# A nanobody against a DUF1508 domain-containing protein

A tryptophan on a beta strand is the landmark of this site on the DUF1508 domain-containing protein of an Oscillospiraceae bacterium. Glutamates, lysines and glycine-rich loops surround it. The structures here are computed, and so is every effect on binding: nothing has been measured.

Target sequence: MGQFIITRTEKGTQFTLRSDKAQKIAVSKSYAHLDACKKSICSLVYYAPIVPVVDATAGQRGANPKLEIWGGKDGYCYTMKAPNGKGVIEGGPFDSKKACLRAIAMLRTAVRGATVVMAQPGQVKPLRLGKLVQDQSGPPA

Starting nanobody: QVQLVESGGGLVQAGGSLRLSCAASGSDVGDNSMGWYRQAPGKQRELVAAIFLSGRTIYADSVKGRFTLSRDNAKNTVYLQMNSLKPEDTAVYYCNVGFRGDYWGQGTQVTVSS

The two are predicted to dock like this:
């Protein structure tokens, strides 16, 4: 079972999904309002276990909602799309399509029975995107 | 229906710079992962750079430190700033909204001369 952590940032409200071992599985986009963030969590919990995987790297097409694989040999990624076609969550890059598919399986498992918490000072440490991101708001390193 | 228009390509000498633009319509760039791909003659199309929903970016190893991807949600456009260009960067460059495998525009040609 996983955990959704909702964090307030300068850019709005965002959630992070973690596994039962506290591994970060995915990070959402920023939402202007908490309600939109919560609706996206509900959408992810409902659809991620049941939607088909669509491999866009192989030219496959499919209706929303779906888990879509994209990228290529230099890195495979996935995005879960809601019925309205908006991206909800994503993962990657992975070194192989097989690793990407395993990450999708982890996502489907993590959302089952997942809890939702608000980040608080001293209870849940905020994630600094700088550990995992190569284009923070400054020049690349 | 999503439509993508790539622009900003051209001929440039090695060491030069270009900025590519991808204007999107029919979908918001802020609601999708976006990417730039390139295809040189006789080669497979390869991912160059991508921006995730979270704002995180990734780059192919061959372009790290030289290329910078950015997103302007107000103009519904993504940009690829290409610095220190090499002849090996010569290709047709394509953008892709939501990483749909069935839609590729005409792209924009980048030619880097020695």
């Amino acid at each position: 079972m996983g955990q959704f952590i909702i964090t307030r940032t300068e850019k709005g409200t965002q959630f992070t999904l973690r596994s039962d071992k506290a591994q970060k599985i995915a990070v959402s986009k920023s939402y202007a309002h908490l309600d939109a963030c919560k609706k996206s969590i509900c959408s992810l919990v409902y659809y991620a276990p049941i939607v088909p995987v669509v491999d866009a790297t192989a030219g496959q097409r499919g209706a929303n909602p779906k888990l879509e694989i994209w990228g290529g040999k230099d890195g495979y990624c996935y995005t879960m799309k809601a019925p309205n076609g908006k991206g909800v969550i994503e993962g990657g890059p992975f070194d192989s399509k097989k690793a990407c598919l395993r990450a999708i399986a982890m996502l489907r498992t993590a959302v089952r029975g997942a809890t939702v918490v608000m980040a608080q000072p001293g209870q849940v440490k905020p994630l600094r995107l700088g550990k995992l991101v190569q284009d923070q708001s400054g020049p690349p390193a | 229906q999503v439509q993508l228009v790539e622009s900003g390509g051209g001929l440039v000498q090695a060491g030069g710079s270009l900025r590519l633009s991808c204007a999107a319509s029919g979908s918001d760039v802020g609601d999708n992962s976006m990417g730039w791909y390139r295809q040189a003659p006789g080669k497979q199309r390869e991912l160059v750079a991508a921006i995730f929903l979270s704002g995180r970016t990734i780059y192919a190893d061959s372009v790290k430190g030289r290329f910078t991807l950015s997103r302007d949600n107000a103009k519904n456009t993504v940009y690829l700033q290409m610095n220190s260009l090499k002849p090996e960067d010569t290709a047709v460059y394509y953008c892709n909204v939501g990483f749909r495998g069935d839609y590729w525009g005409q792209g924009t040609q980048v030619t880097v001369s020695s």

Residues are numbered sequentially along each chain, not by an antibody scheme. Substitutions are always in the nanobody, and each mutant is made from, and compared with, the best design so far.

## The loops around the target's Trp70

The first mutant has isoleucine in place of Ala50, arginine in place of Gly98 and tryptophan in place of Phe99. Ala50 and Phe99 rest on the target's Trp70, while Gly98 only brushes its Glu68 and Lys81. Predicted binding is improved, and all three substitutions are kept. The nanobody shifts, with Ile50 on Trp70 and Trp99 on the target's Gly85 and Lys86. Arg98 forms a salt bridge with Glu68, lies against Trp70 and makes a backbone hydrogen bond to Lys81. Arginine plausibly suits an acid beside an aromatic ring, though the credit is shared.

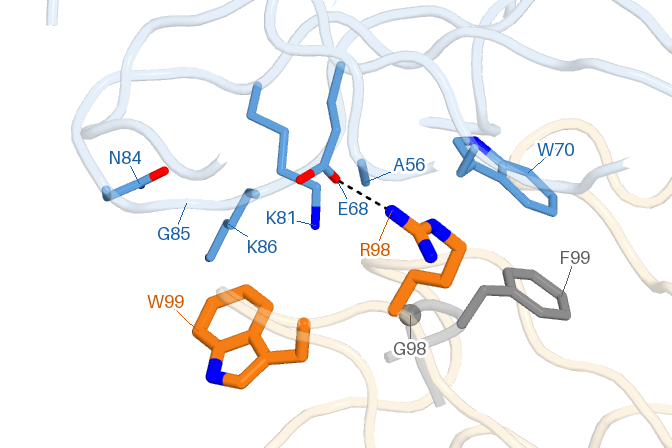
Trp99 and Arg98 near the target's Glu68, Trp70, Lys81 and Lys86, with old side chains gray, new ones orange and target residues blue. Here and below, any dashes link polar atoms that lie close in one sampled model; the text counts only contacts that most of the models share.

Next come valine in place of Ser33, lysine in place of Arg56 and arginine in place of Ile58. On the target, Ser33 touches Trp70 and hydrogen-bonds to Glu90, Arg56 bonds to the Gly92 backbone, and Ile58 meets Pro93. Predicted binding is greatly reduced. No reliable pose emerges; valine's lack of a hydroxyl for Glu90 is one possible cause.

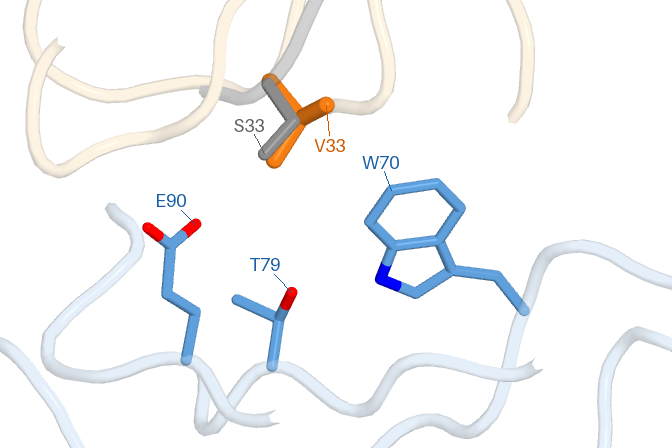
Valine in place of Ser33, with the target's Trp70, Thr79 and Glu90.

Another mutant combines lysine in place of Arg56, glycine in place of Arg98 and phenylalanine in place of Trp99. The old residues contact the target's Gly92, its Glu68, Trp70 and Lys81, and its Gly85 and Lys86, respectively. This comes out behind in the prediction. In a shifted pose, Lys56 finds no steady partner, Gly98 grazes Trp70, and Phe99 lies on Trp70 and the target's Gly71. The nanobody's Arg100 takes over the Glu68 salt bridge, apparently without making up for the losses.

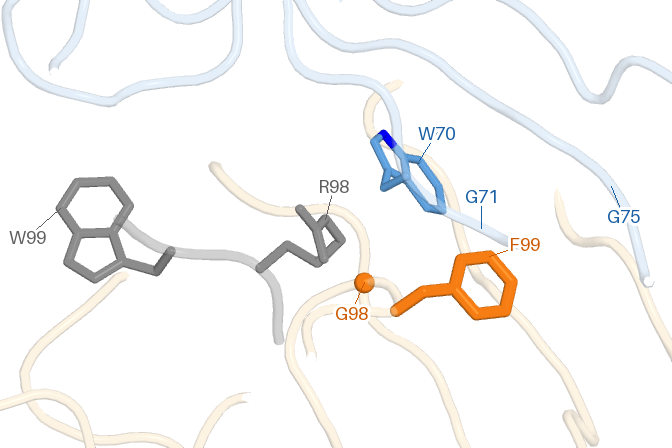
Phe99 and Gly98 as substituted, with the target's Trp70, Gly71 and Gly75.

Tyrosine in place of Leu53, which lies along the target's Gly87, Ile89 and Glu90, is tried with phenylalanine in place of Arg98 and tyrosine in place of Trp99, the partners of its Glu68 and Lys86. The prediction puts this mutant far behind. It cannot be placed with confidence, so lost charge and added bulk both remain suspects.

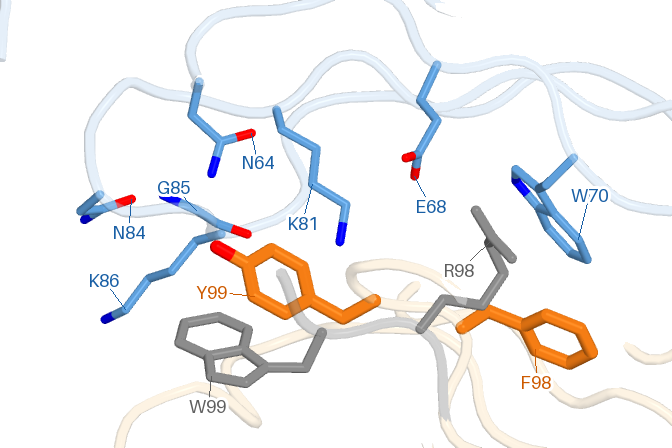
Tyr99 and Phe98 as substituted, with the target's Glu68, Trp70, Lys81 and Lys86.

Glutamate in place of Asp31 accompanies proline in place of Ser33 and leucine in place of Phe52. Asp31 pairs with the target's Lys29 and Lys86, Ser33 bonds to its Glu90, and Phe52 covers its Trp70 and Cys77. Predicted binding is reduced. Glu31 keeps only the Lys29 salt bridge, Pro33 cannot bond to Glu90, and Leu52 reaches Trp70 and Glu90 but not Cys77. These losses seem to outweigh new bonds from the nanobody's Ser54 to Glu90.

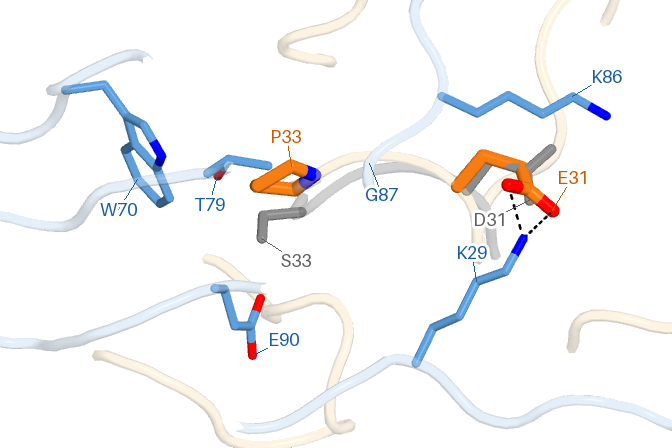
Glu31 and Pro33 as substituted, with the target's Lys29, Trp70, Lys86 and Glu90.

## CDR3 and CDR2 from the Lys86 loop to Cys77

Phenylalanine in place of Trp99, which leans on the target's Gly85 and Lys86, is now tested alone. It comes out ahead in the prediction and is carried forward. Phe99 keeps both contacts and adds a backbone hydrogen bond to the target's Lys81, while the nanobody's Phe52 reaches Glu90. The smaller ring may let the loop settle closer.

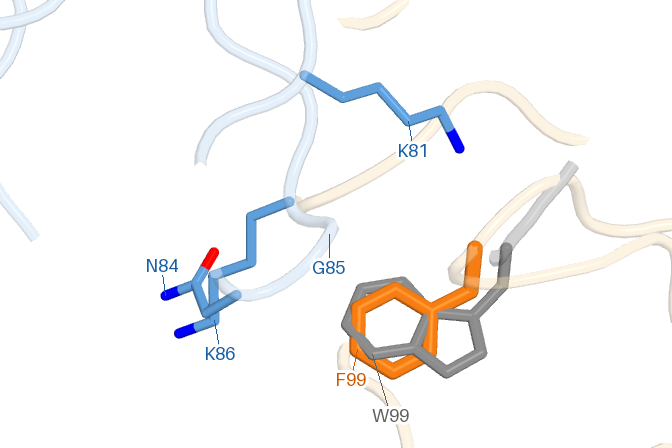
Phenylalanine in place of Trp99, with the target's Lys81, Gly85 and Lys86.

The following mutant has alanine in place of Phe52, tyrosine in place of Ile58 and tryptophan in place of Phe99. The old side chains cover the target's Trp70, Cys77 and Glu90, its Pro93, and its Lys86 loop, respectively. Predicted binding is sharply reduced. With no dependable pose, the three effects cannot be separated.

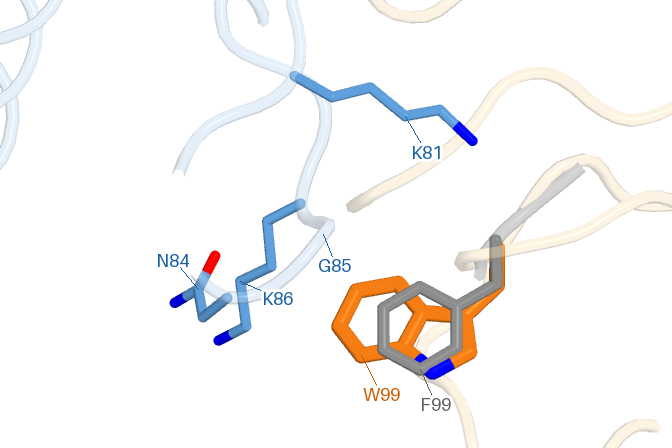
Tryptophan in place of Phe99, with the target's Lys81, Gly85 and Lys86.

Taken alone, alanine in place of Phe52 shortens the side chain over the target's Trp70, Cys77 and Glu90. It too falls far behind in the prediction, without a convincing pose. A methyl group is probably too small to cover this largely nonpolar patch.

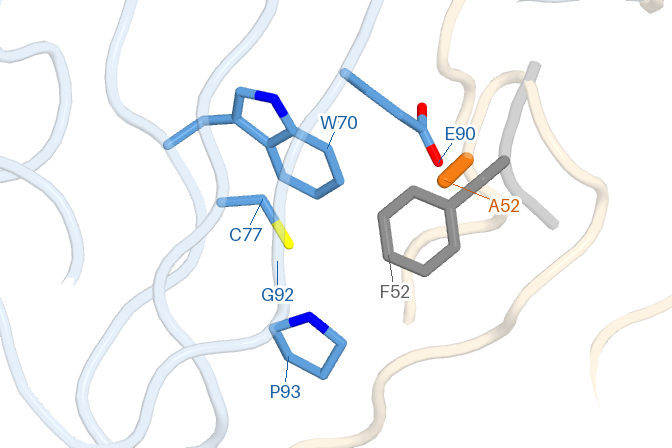
Alanine in place of Phe52, with the target's Trp70, Cys77 and Glu90.

Tyrosine in place of Leu53 also gets its own test. The leucine fits against the target's Gly87, Ile89 and Glu90, with a backbone hydrogen bond to the last. Predicted binding is greatly reduced, and the complex is poorly defined. A long, rigid ring may not fit so close to the target's strand.

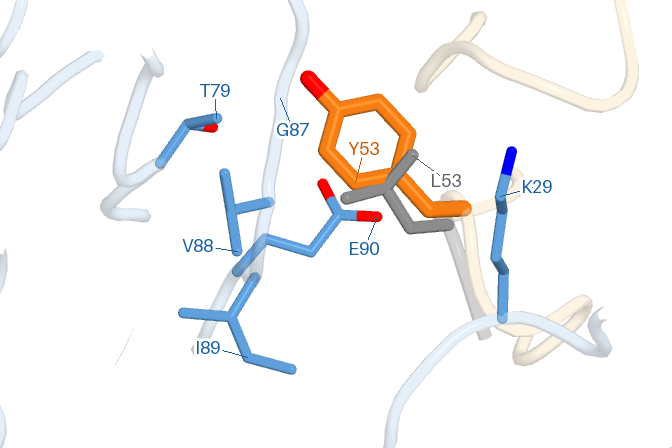
Tyrosine in place of Leu53, with the target's Gly87, Ile89 and Glu90.

## The Lys29 side and the Glu68 and Glu90 strands

Serine in place of Gly30 joins tyrosine in place of Asn32 and glycine in place of Arg98. On the target, Gly30 skims Lys29, Asn32 hydrogen-bonds to Lys81 and the Gly87 backbone, and Arg98 engages Glu68, Trp70 and Lys81. The mutant comes out far behind in the prediction. No trustworthy pose is found, perhaps because several polar links go at once.

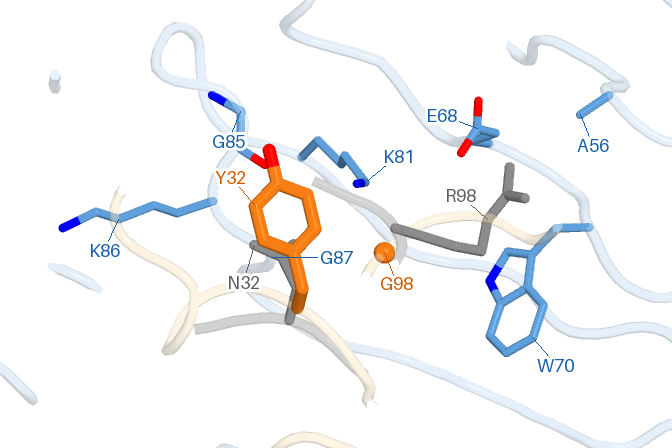
Tyr32 and Gly98 as substituted, with the target's Glu68, Trp70, Lys81 and Gly87.

With lysine in place of Ser54, which sits on the target's Val27, predicted binding is reduced. Lys54 only grazes the target's Val27, Ser28 and Lys29, and the nanobody's Ile58 loses Pro93. A long side chain may fit poorly here.

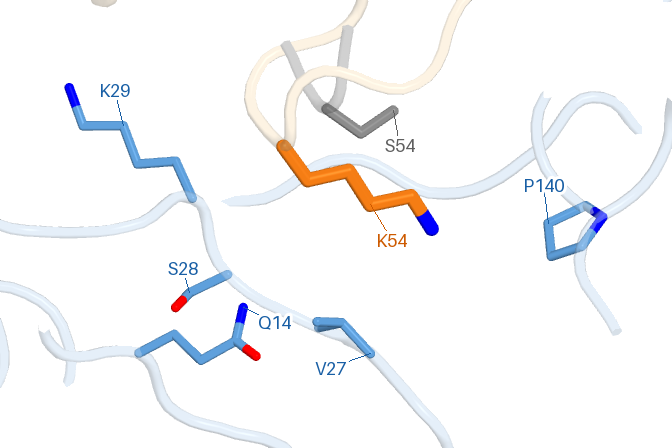
Lysine in place of Ser54, with the target's Val27, Ser28 and Lys29.

Tyrosine in place of Arg98 alters the residue linking the target's Glu68, Trp70 and Lys81. The prediction ranks it behind. Tyr98 retains only Trp70, and neighboring Phe99 loses its bond to Lys81. Aromatic packing apparently cannot replace arginine's salt bridge and the loop arrangement that accompanies it.

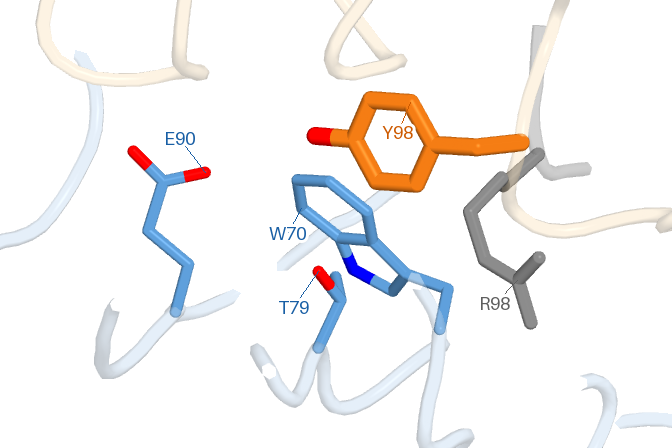
Tyrosine in place of Arg98, with the target's Trp70, Thr79 and Glu90.

Glycine in place of Ser33 removes the side chain that touches the target's Trp70 and bonds to its Glu90. Predicted binding is strongly reduced. The pose moves, Gly33 hardly reaches Trp70, and the nanobody's Ile50 leaves that ring. Together with the valine and proline mutants, this suggests that the hydroxyl helps position the nanobody.

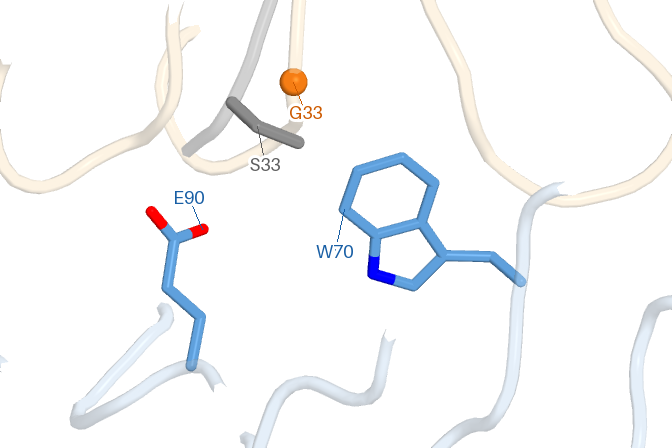
Glycine in place of Ser33, with the target's Trp70 and Glu90.

Alanine in place of Ile50, tyrosine in place of Phe52 and lysine in place of Arg98 change three residues that all touch the target's Trp70. The combination lands far behind in the prediction. It yields no credible pose, leaving unclear which substitution is responsible.

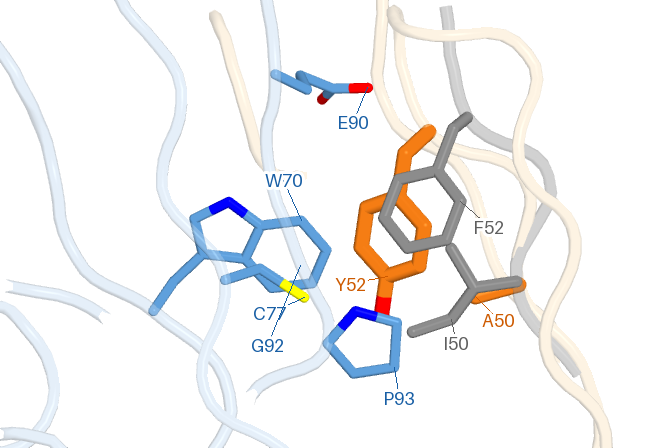
Tyr52 and Ala50 as substituted, with the target's Trp70, Cys77 and Glu90.

Tyrosine in place of Asp31 comes with aspartate in place of Ser54 and leucine in place of Phe99. The old residues meet the target's Lys29 and Lys86, its Val27, and its Lys81, Gly85 and Lys86, respectively. Predicted binding is reduced. The nanobody's Tyr31 touches both lysines without salt bridges, Asp54 stays on Val27, and Leu99 makes only glancing contact. Lost charge pairing and looser packing may both contribute.

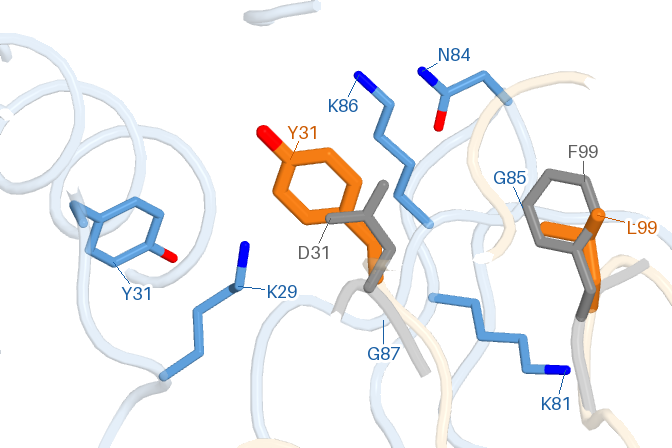
Tyr31 and Leu99 as substituted, with the target's Lys29, Lys81, Gly85 and Lys86.

Histidine in place of Ser54, the neighbor of the target's Val27, comes out far behind in the prediction. His54 still rests on Val27, so the contacts do not explain the drop.

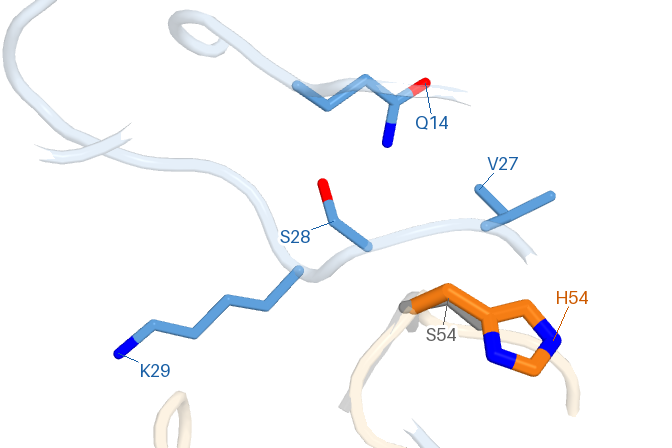
Histidine in place of Ser54, with the target's Val27, Ser28 and Lys29.

A further mutant has isoleucine in place of both Phe52 and Phe99, and phenylalanine in place of Arg100. On the target, Phe52 covers Trp70, Cys77 and Glu90, Phe99 contacts Lys81, Gly85 and Lys86, and Arg100 bonds to the Asn84 backbone. Predicted binding is improved, and all three are kept. The nanobody repositions, with Ile52 spanning Trp70, Cys77 and Pro93. Ile99 and Phe100 lie against the target's Lys29, and Ile99 forms a backbone-to-backbone hydrogen bond with its Gly87. The nanobody's Asp31 trades Lys29 and Lys86 for the target's Lys11. Nonpolar packing along Lys29 may help, but no substitution is isolated.

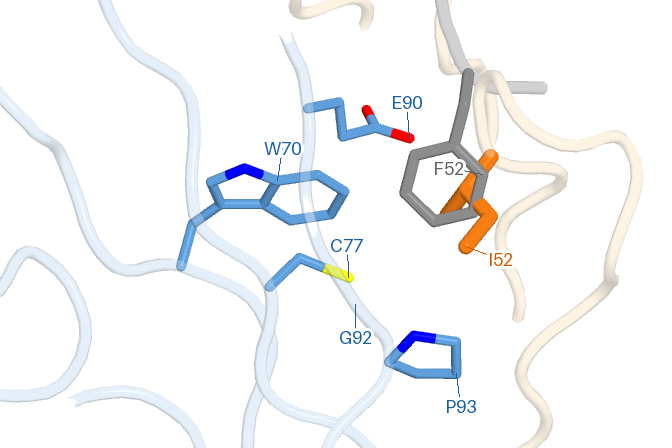
Isoleucine in place of Phe52, with the target's Trp70, Cys77 and Pro93.

## The whole interface

That last mutant is the best overall, carrying Ile50, Ile52, Arg98, Ile99 and Phe100. Its predicted binding is far better than at the start, with moderate confidence in the modelled interface.

Final nanobody: QVQLVESGGGLVQAGGSLRLSCAASGSDVGDNSMGWYRQAPGKQRELVAIIILSGRTIYADSVKGRFTLSRDNAKNTVYLQMNSLKPEDTAVYYCNVRIFGDYWGQGTQVTVSS

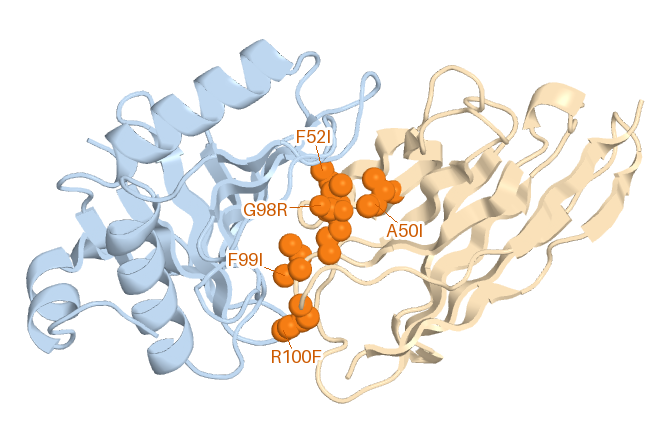
The final complex, with the target pale blue, the nanobody pale orange and side chains that differ from the start as orange spheres.

The predictions favor surrounding the target's Trp70 with nonpolar side chains at nanobody positions 50 and 52, the latter large enough to reach Cys77. They favor pairing the flanking glutamates, Arg98 with Glu68 and Ser33 with Glu90. Leucine suits position 53 and serine position 54. With less certainty, they favor an acid at 31 near a target lysine, and hydrophobic residues at 99 and 100 along Lys29.

They disfavor alanine at 52, tyrosine at 53 or 98, glycine at 33, and lysine or histidine at 54. Extra bulk is no guarantee of better predicted binding: at position 99, phenylalanine is preferred to tryptophan.